# Reading a nanobody interface with a transcriptional regulator

The target is a transcriptional regulator, or possibly one domain of it: MRMTIGERIKIMRESERLTSLPDTAKMLGLNRDALWRYESGKTIPNAEVIEQILNNPRFEKYALWFMTGKIAPESGQIAPALAHYGQEPTDLPPSERKIG

The starting nanobody, numbered sequentially like the target, is: EVQLVESGGGLVQPGGSLTLSCAASGFTSRPYLMAWYRQAPGKKRELVAGILGDRLKIYMDSVKGRFTISRDNAKNSVYLQMNSLRAEDTAVYYCAATAFIGGEWPEYWGQGTLVTVSS

The two are predicted to dock like this:
Amino acid sequence: MRMTIGERIKIMRESERLTSLPDTAKMLGLNRDALWRYESGKTIPNAEVIEQILNNPRFEKYALWFMTGKIAPESGQIAPALAHYGQEPTDLPPSERKIG
Amino acid sequence: EVQLVESGGGLVQPGGSLTLSCAASGFTSRPYLMAWYRQAPGKKRELVAGILGDRLKIYMDSVKGRFTISRDNAKNSVYLQMNSLRAEDTAVYYCAATAFIGGEWPEYWGQGTLVTVSS
């Protein structure tokens, strides 16, 4: 079963115990409304926004998992704790695969 | 057709430096994730460094501070600057890439370039 980009963002946020969307958006340098639109799937973030989210120190350890569903613990790349509750993000819906 | 061509491997003394290059061609859009893997004799192929977009870089712990990944989007090329080389860095180094998020990873491999670190 496929996991949307928004669901992956939410899993990372919740795994970091960041319960406030406004505070998380501020931490990521995002507009408050944009973050909830990304997580809910109403808007698909572009490549620049994805890089901005994953380049944050709280989330960069999840970057390989976010993009590929794979980990590399020897490179400090791990899965978020809550990933085991959800589906692996190894596939995207066709509408989300091409982000440019 | 998509091709990844590595270059820059060779024989180097311990403590030396090399720069590996990987030229990507045939992509219709910029490869989104590019990475270097290596495989030493008798070992599994392992991730050395990766670059997502322009800014997000990941490194194998044993190479942090010694290796630097970078890319030139105009040339669709990725580079691995390897400094302070050690005998354990001896391996065939492979470039890997994918154009799309959520596609197969790695979607494409290069042929590899041999790095030998020996006195």

Every structure and outcome here comes from a prediction of the interface, and none from a measurement.

## The CDR loops and their contacts

The first mutant carries I58H in the binder's CDR2, and it is expected to hurt. I58 rests against target Q77, whereas the histidine version cannot be placed on the target with confidence. A polar ring may be a poor substitute for the branched hydrocarbon. The starting design remains the current lead.

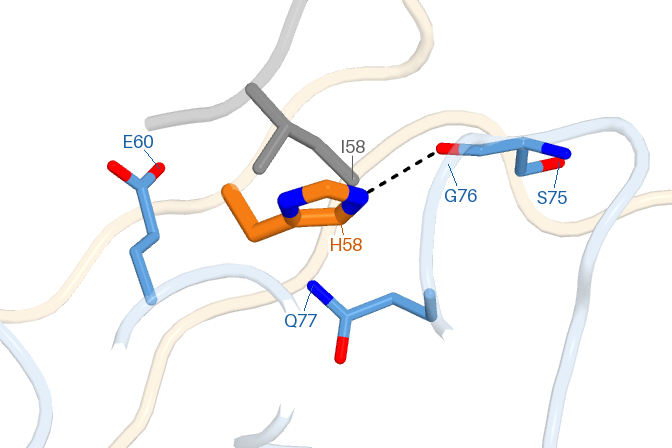
I58H is shown near target E60, S75 and Q77, with the old side chain gray, the new one orange and target residues blue. Dashes in these pictures mark polar contacts in a single prediction; the text goes by what most predictions agree on, which may be fewer bonds.

I101A, in CDR3, is expected to make little difference and is not kept. I101 lies against target I50, M67, L92 and I99 and shares a backbone hydrogen bond with target R97. Alanine holds no lasting contact, so those interactions apparently contribute less than they seem to.

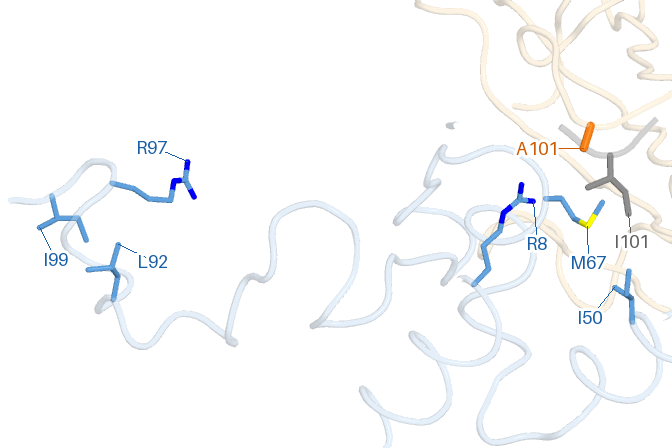
I101A is shown with target I50, M67, L92, R97 and I99.

The next mutant combines Y32I in CDR1, R55K in CDR2 and F100L in CDR3. Together they are expected to help, and this becomes the current lead. The binder shifts, with I32 retaining the tyrosine's contacts to target A47 and M67. K55 gives up the arginine's salt bridge to target E51 and only grazes target N55. L100 leaves target R97 and K98, the phenylalanine's partners, and just reaches target M67. These thinner contacts do not explain the gain, and no single edit can take the credit.

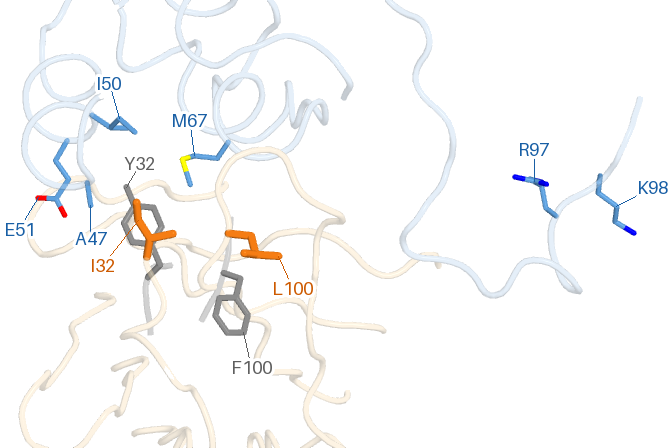
Y32I and F100L appear with target A47, I50, M67, R97 and K98.

In CDR1, L33N is expected to hurt badly, so it is dropped. L33 sits against target M67, while asparagine only brushes target M67 and T68. As the binder moves, its L52 trades target L54 for A63, and its I101 loses target I5 and I50. A polar amide probably cannot support the methionine as leucine does.

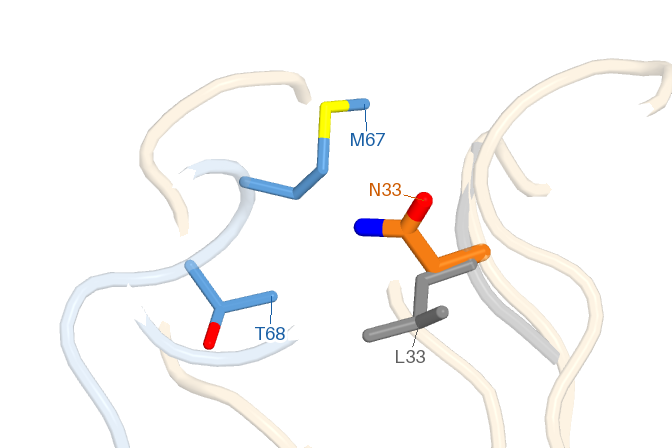
L33N is shown by target M67 and T68, with the old binder overlaid on the new pose.

Combining L33V, L52T in CDR2 and G102Y in CDR3 is also expected to hurt a great deal. In the current lead, L33 meets target M67, L52 meets target L54 and M67, and G102 skims target R8 and M67. The mutant has no reliable placement. Shortening the leucines could weaken their packing, and tyrosine could crowd the glycine's site, but these effects cannot be separated.

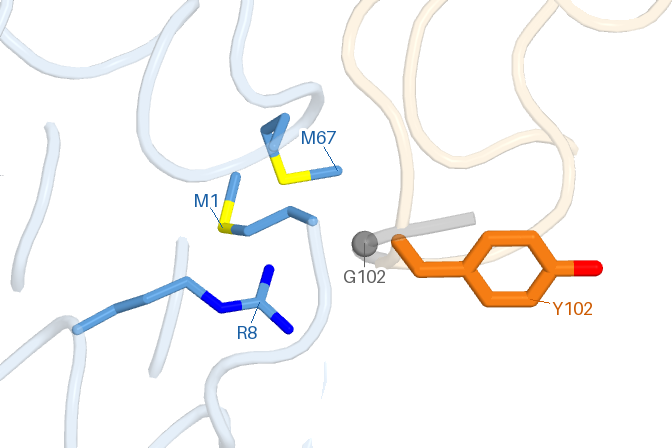
G102Y is overlaid on the earlier pose beside target M1, R8 and M67.

A mutant with L52R, L56I and G102F is expected to hurt severely, leaving the current lead unchanged. Before the edits, binder L52 and L56 both lean on target L54, L52 also covers target M67, and G102 makes only glancing contact. Afterward, no trustworthy complex emerges. A charge against that nonpolar patch is a plausible cause, though either other edit may contribute.

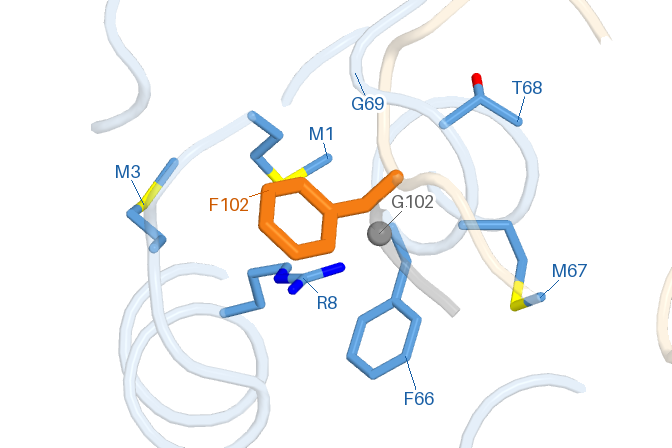
G102F is overlaid on the earlier pose near target M3, R8, F66 and M67.

## CDR3 and CDR2 against the target helices

I101V is expected to help, and it joins the current lead. I101 has been touching target I5 and I50, whereas valine has no persistent partner. The binder settles differently: its R30 forms a salt bridge with target E51, its I32 reaches target I50 and its framework L47 meets target A72, while its W105 leaves target T68. The benefit may come from this repositioning. Alanine is neutral here in the starting background, so smaller is not automatically better.

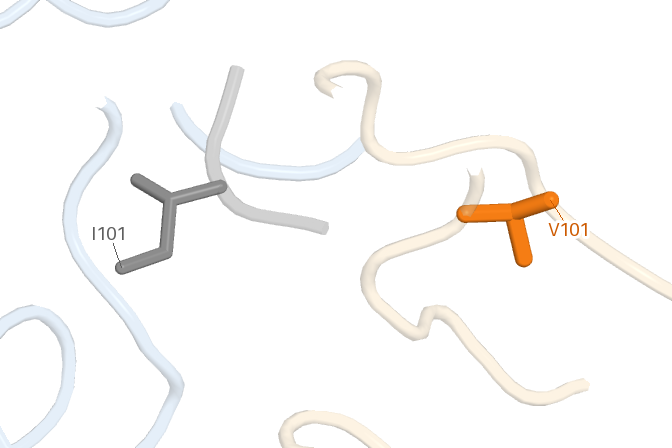
I101V is shown with the old binder overlaid on the new pose and no target residue close enough to draw.

Back in CDR2, L52Y is expected to hurt substantially and is discarded. Leucine contacts target L54, but tyrosine lies against target M67 in a shifted pose. The salt bridge from binder R30 disappears, as do the contacts of binder I32 with target I50 and binder T98 with target M67. New contacts, including a backbone hydrogen bond from binder D54 to target E51, do not compensate. The ring probably fits poorly in the leucine's space.

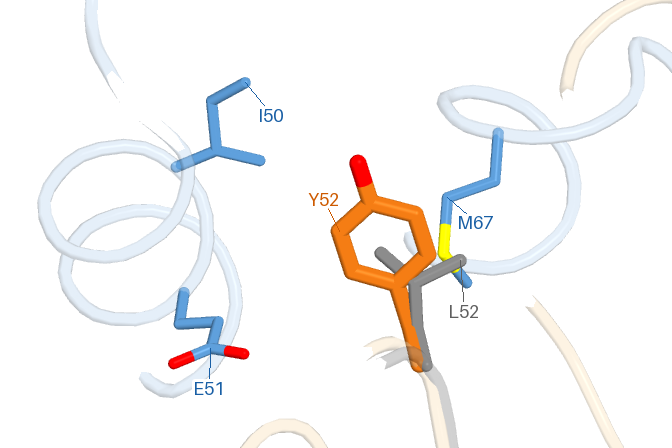
L52Y is shown by target I50, E51 and M67, with the old binder overlaid on the new pose.

W105L, in CDR3, is expected to help greatly and is carried forward. Tryptophan spreads across target I5, N46, A47, I50 and M67. Leucine keeps target I5 and M67 and adds F66, while binder L100 takes over target N46 and I50. The likely lesson is that two modest aliphatic side chains can fit this largely hydrophobic surface better than one broad ring.

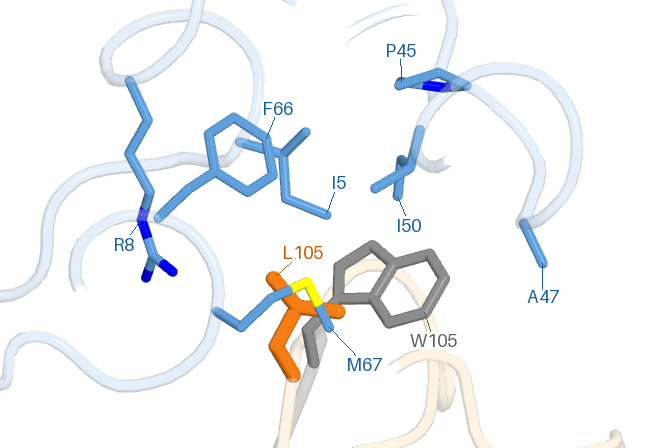
W105L appears among target I5, A47, I50, F66 and M67.

Next door, E104D is expected neither to help nor to hurt, and the current lead keeps glutamate. E104 only just reaches target R2, and the shorter aspartate has no consistent contact. Such a marginal interaction seems to cost little when lost.

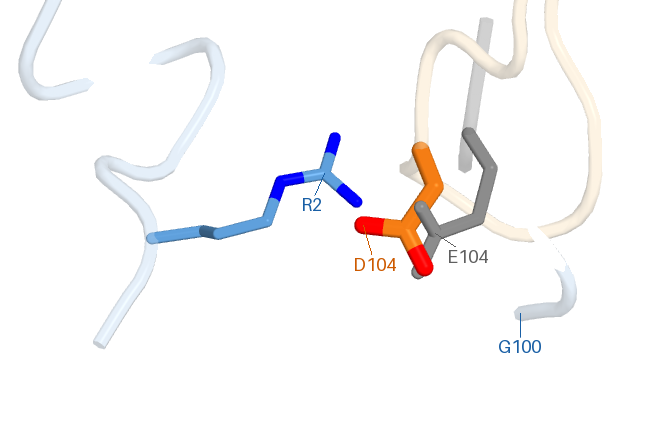
E104D is shown with target R2 and G100.

Taken together, G53S, I58M and L100F are expected to hurt, so none is kept. G53 only grazes target E51, while serine hydrogen-bonds to target N55. M58 preserves the contact with target Q77, and F100 adds target I5, I44 and A47 to the leucine's partners. Binder Y59 gains a backbone hydrogen bond to target S75, but binder L52 loses target M67 and binder L56 loses its backbone bond to target N55. Those CDR2 losses may outweigh the additions, although the responsible edit is unclear.

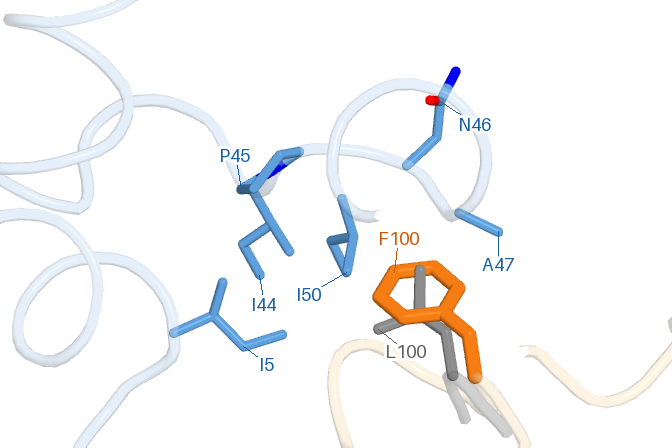
L100F is shown against target I5, I44, N46, A47 and I50.

The mutant bearing L56R, L100W and L105E is expected to hurt heavily and is set aside. R56 keeps target N55 and E60 as partners and forms a salt bridge with the latter. W100 extends to target I5 and A47 and hydrogen-bonds to the backbone of target P45. E105 pairs with target R8 and still touches M67, but abandons target I5 and F66, and binder Y37 loses its hydrogen bond to target K70. One reading is that new salt bridges cannot repay the cost of putting a carboxylate on a hydrophobic site, though L105E is not tested alone.

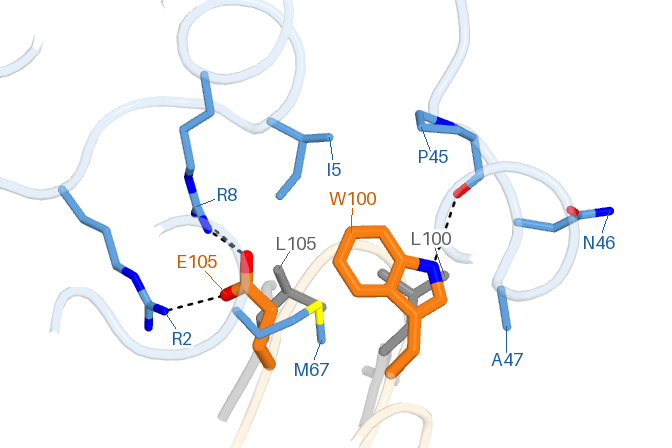
L100W and L105E appear with target I5, R8, P45, N46, A47 and M67.

## Around target L54 and M67

On its own, L52Q is expected to hurt sharply. In the current lead, L52 spans target L54 and M67, and with glutamine there is no dependable pose. The two side chains are fairly close in size, which suggests that this site needs nonpolar character.

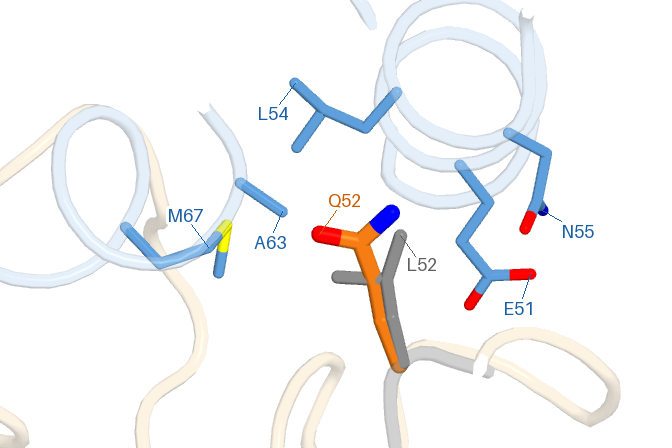
L52Q is overlaid on the earlier pose among target E51, L54, A63 and M67.

L33F is expected to leave binding about where it is, and it is not adopted. Phenylalanine extends the leucine's contact with target M67 to target L64 and T68. Binder L52 picks up target E51, while binder L56 loses its backbone hydrogen bond to target N55. Set beside L33N, this suggests that position 33 tolerates extra bulk better than polarity.

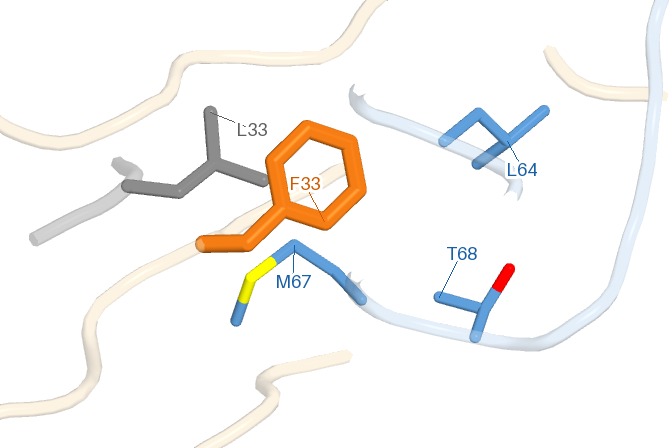
L33F is shown beside target L64, M67 and T68.

With L52H, the change is expected to hurt considerably, so leucine stays. The contacts with target L54 and M67 give way to a complex that cannot be modelled confidently. Histidine is both polar and ring-shaped, combining the features suspected in the glutamine and tyrosine mutants.

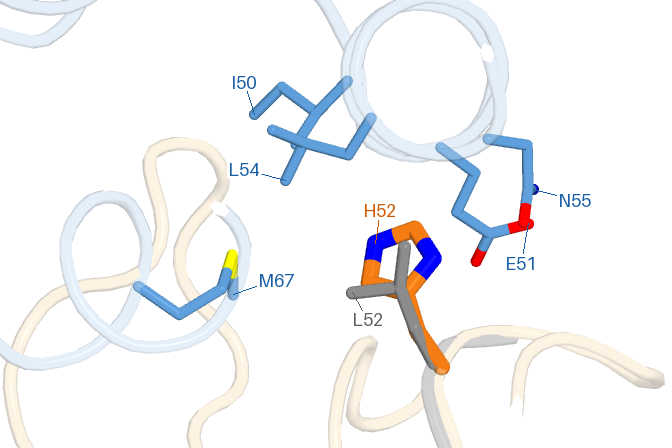
L52H is overlaid on the earlier pose near target I50, E51, L54 and M67.

The CDR2 edits L52V, G53Y and I58H are jointly expected to hurt badly and are not retained. The original residues touch target L54 and M67, graze target E51 and rest on target Q77, respectively, but the mutant finds no convincing position. I58H is already unfavorable alone in the starting design, so this says little about whether valine could serve at position 52.

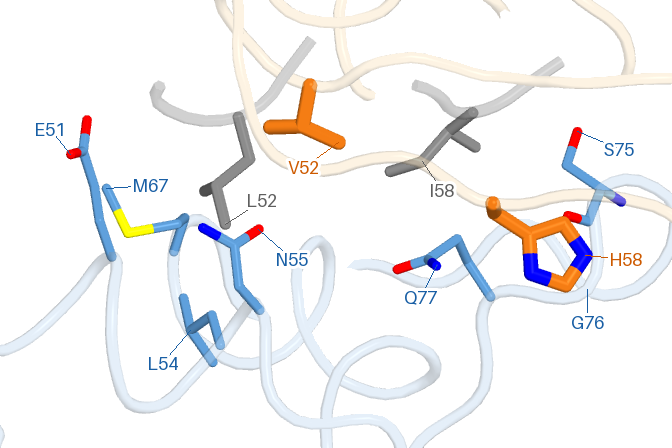
L52V and I58H are shown with target L54, N55, M67, S75 and Q77.

## The base of CDR3

T98V is expected to have essentially no effect, and the current lead keeps threonine. Both side chains sit against target M67. They have nearly the same shape, so the threonine hydroxyl appears to matter little here.

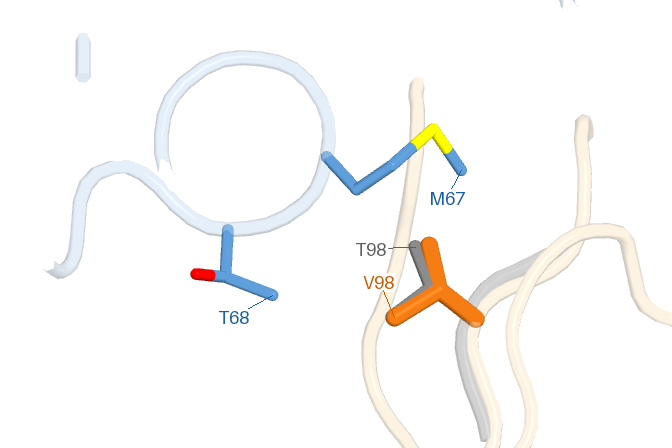
T98V appears next to target M67 and T68.

Little change is expected from K55R, T98V and E107Q together, and they are not carried forward. R55 touches target N55 more lightly than lysine does, and V98 stays on target M67. Q107 loses the glutamate's salt bridge to target K70 and most of its contact with target T68, while binder Y37 loses its hydrogen bond to the same lysine. These polar contacts may be dispensable, unless another edit masks their loss.

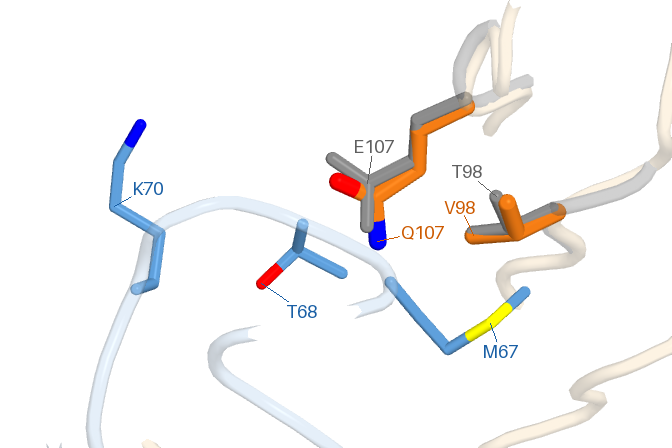
T98V and E107Q are shown with target M67, T68 and K70.

## What this target wants from a binder

The best design overall carries Y32I, R55K, F100L, I101V and W105L. Its interface is modelled confidently, and it is predicted to bind far better than the start.

Its sequence is: EVQLVESGGGLVQPGGSLTLSCAASGFTSRPILMAWYRQAPGKKRELVAGILGDKLKIYMDSVKGRFTISRDNAKNSVYLQMNSLRAEDTAVYYCAATALVGGELPEYWGQGTLVTVSS

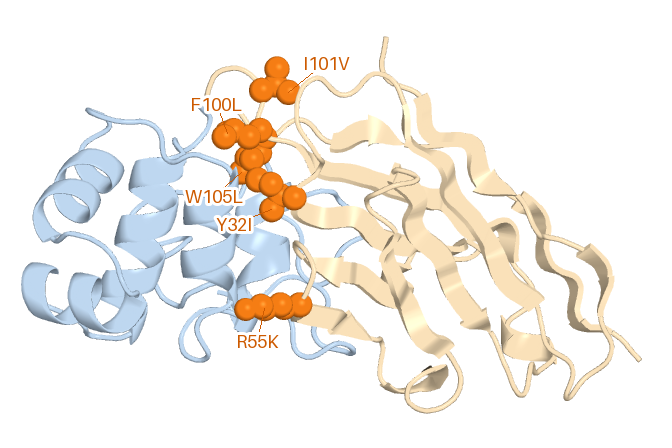
The whole complex shows the target in pale blue and the binder in pale orange, with side chains that differ from the start as orange spheres.

The predictions favor medium-sized aliphatic side chains around target M67 and its helical neighbors I5, I50, L54 and F66. Binder L52 is the clearest preference, since every mutant that replaces it fares far worse. Leucine is strongly favored over tryptophan at binder position 105, and valine over isoleucine at 101. Position 33 accepts leucine or phenylalanine. Binder I32 and L100 complete the patch, although their separate contributions are untested.

Around this core, the predictions favor isoleucine over histidine at binder position 58, against target Q77. Backbone hydrogen bonds link binder L56, M60 and D61 to target N55, S75 and E74, respectively. Conservative edits at binder positions 55, 98, 104 and 107 appear tolerated.

The predictions argue against polar or aromatic residues at binder position 52 and asparagine at 33. Less certainly, because the edits come in combinations, they disfavor a charge at 105 and large rings at 100 or 102. On this surface, they reward a good hydrophobic fit more consistently than added bulk or extra salt bridges.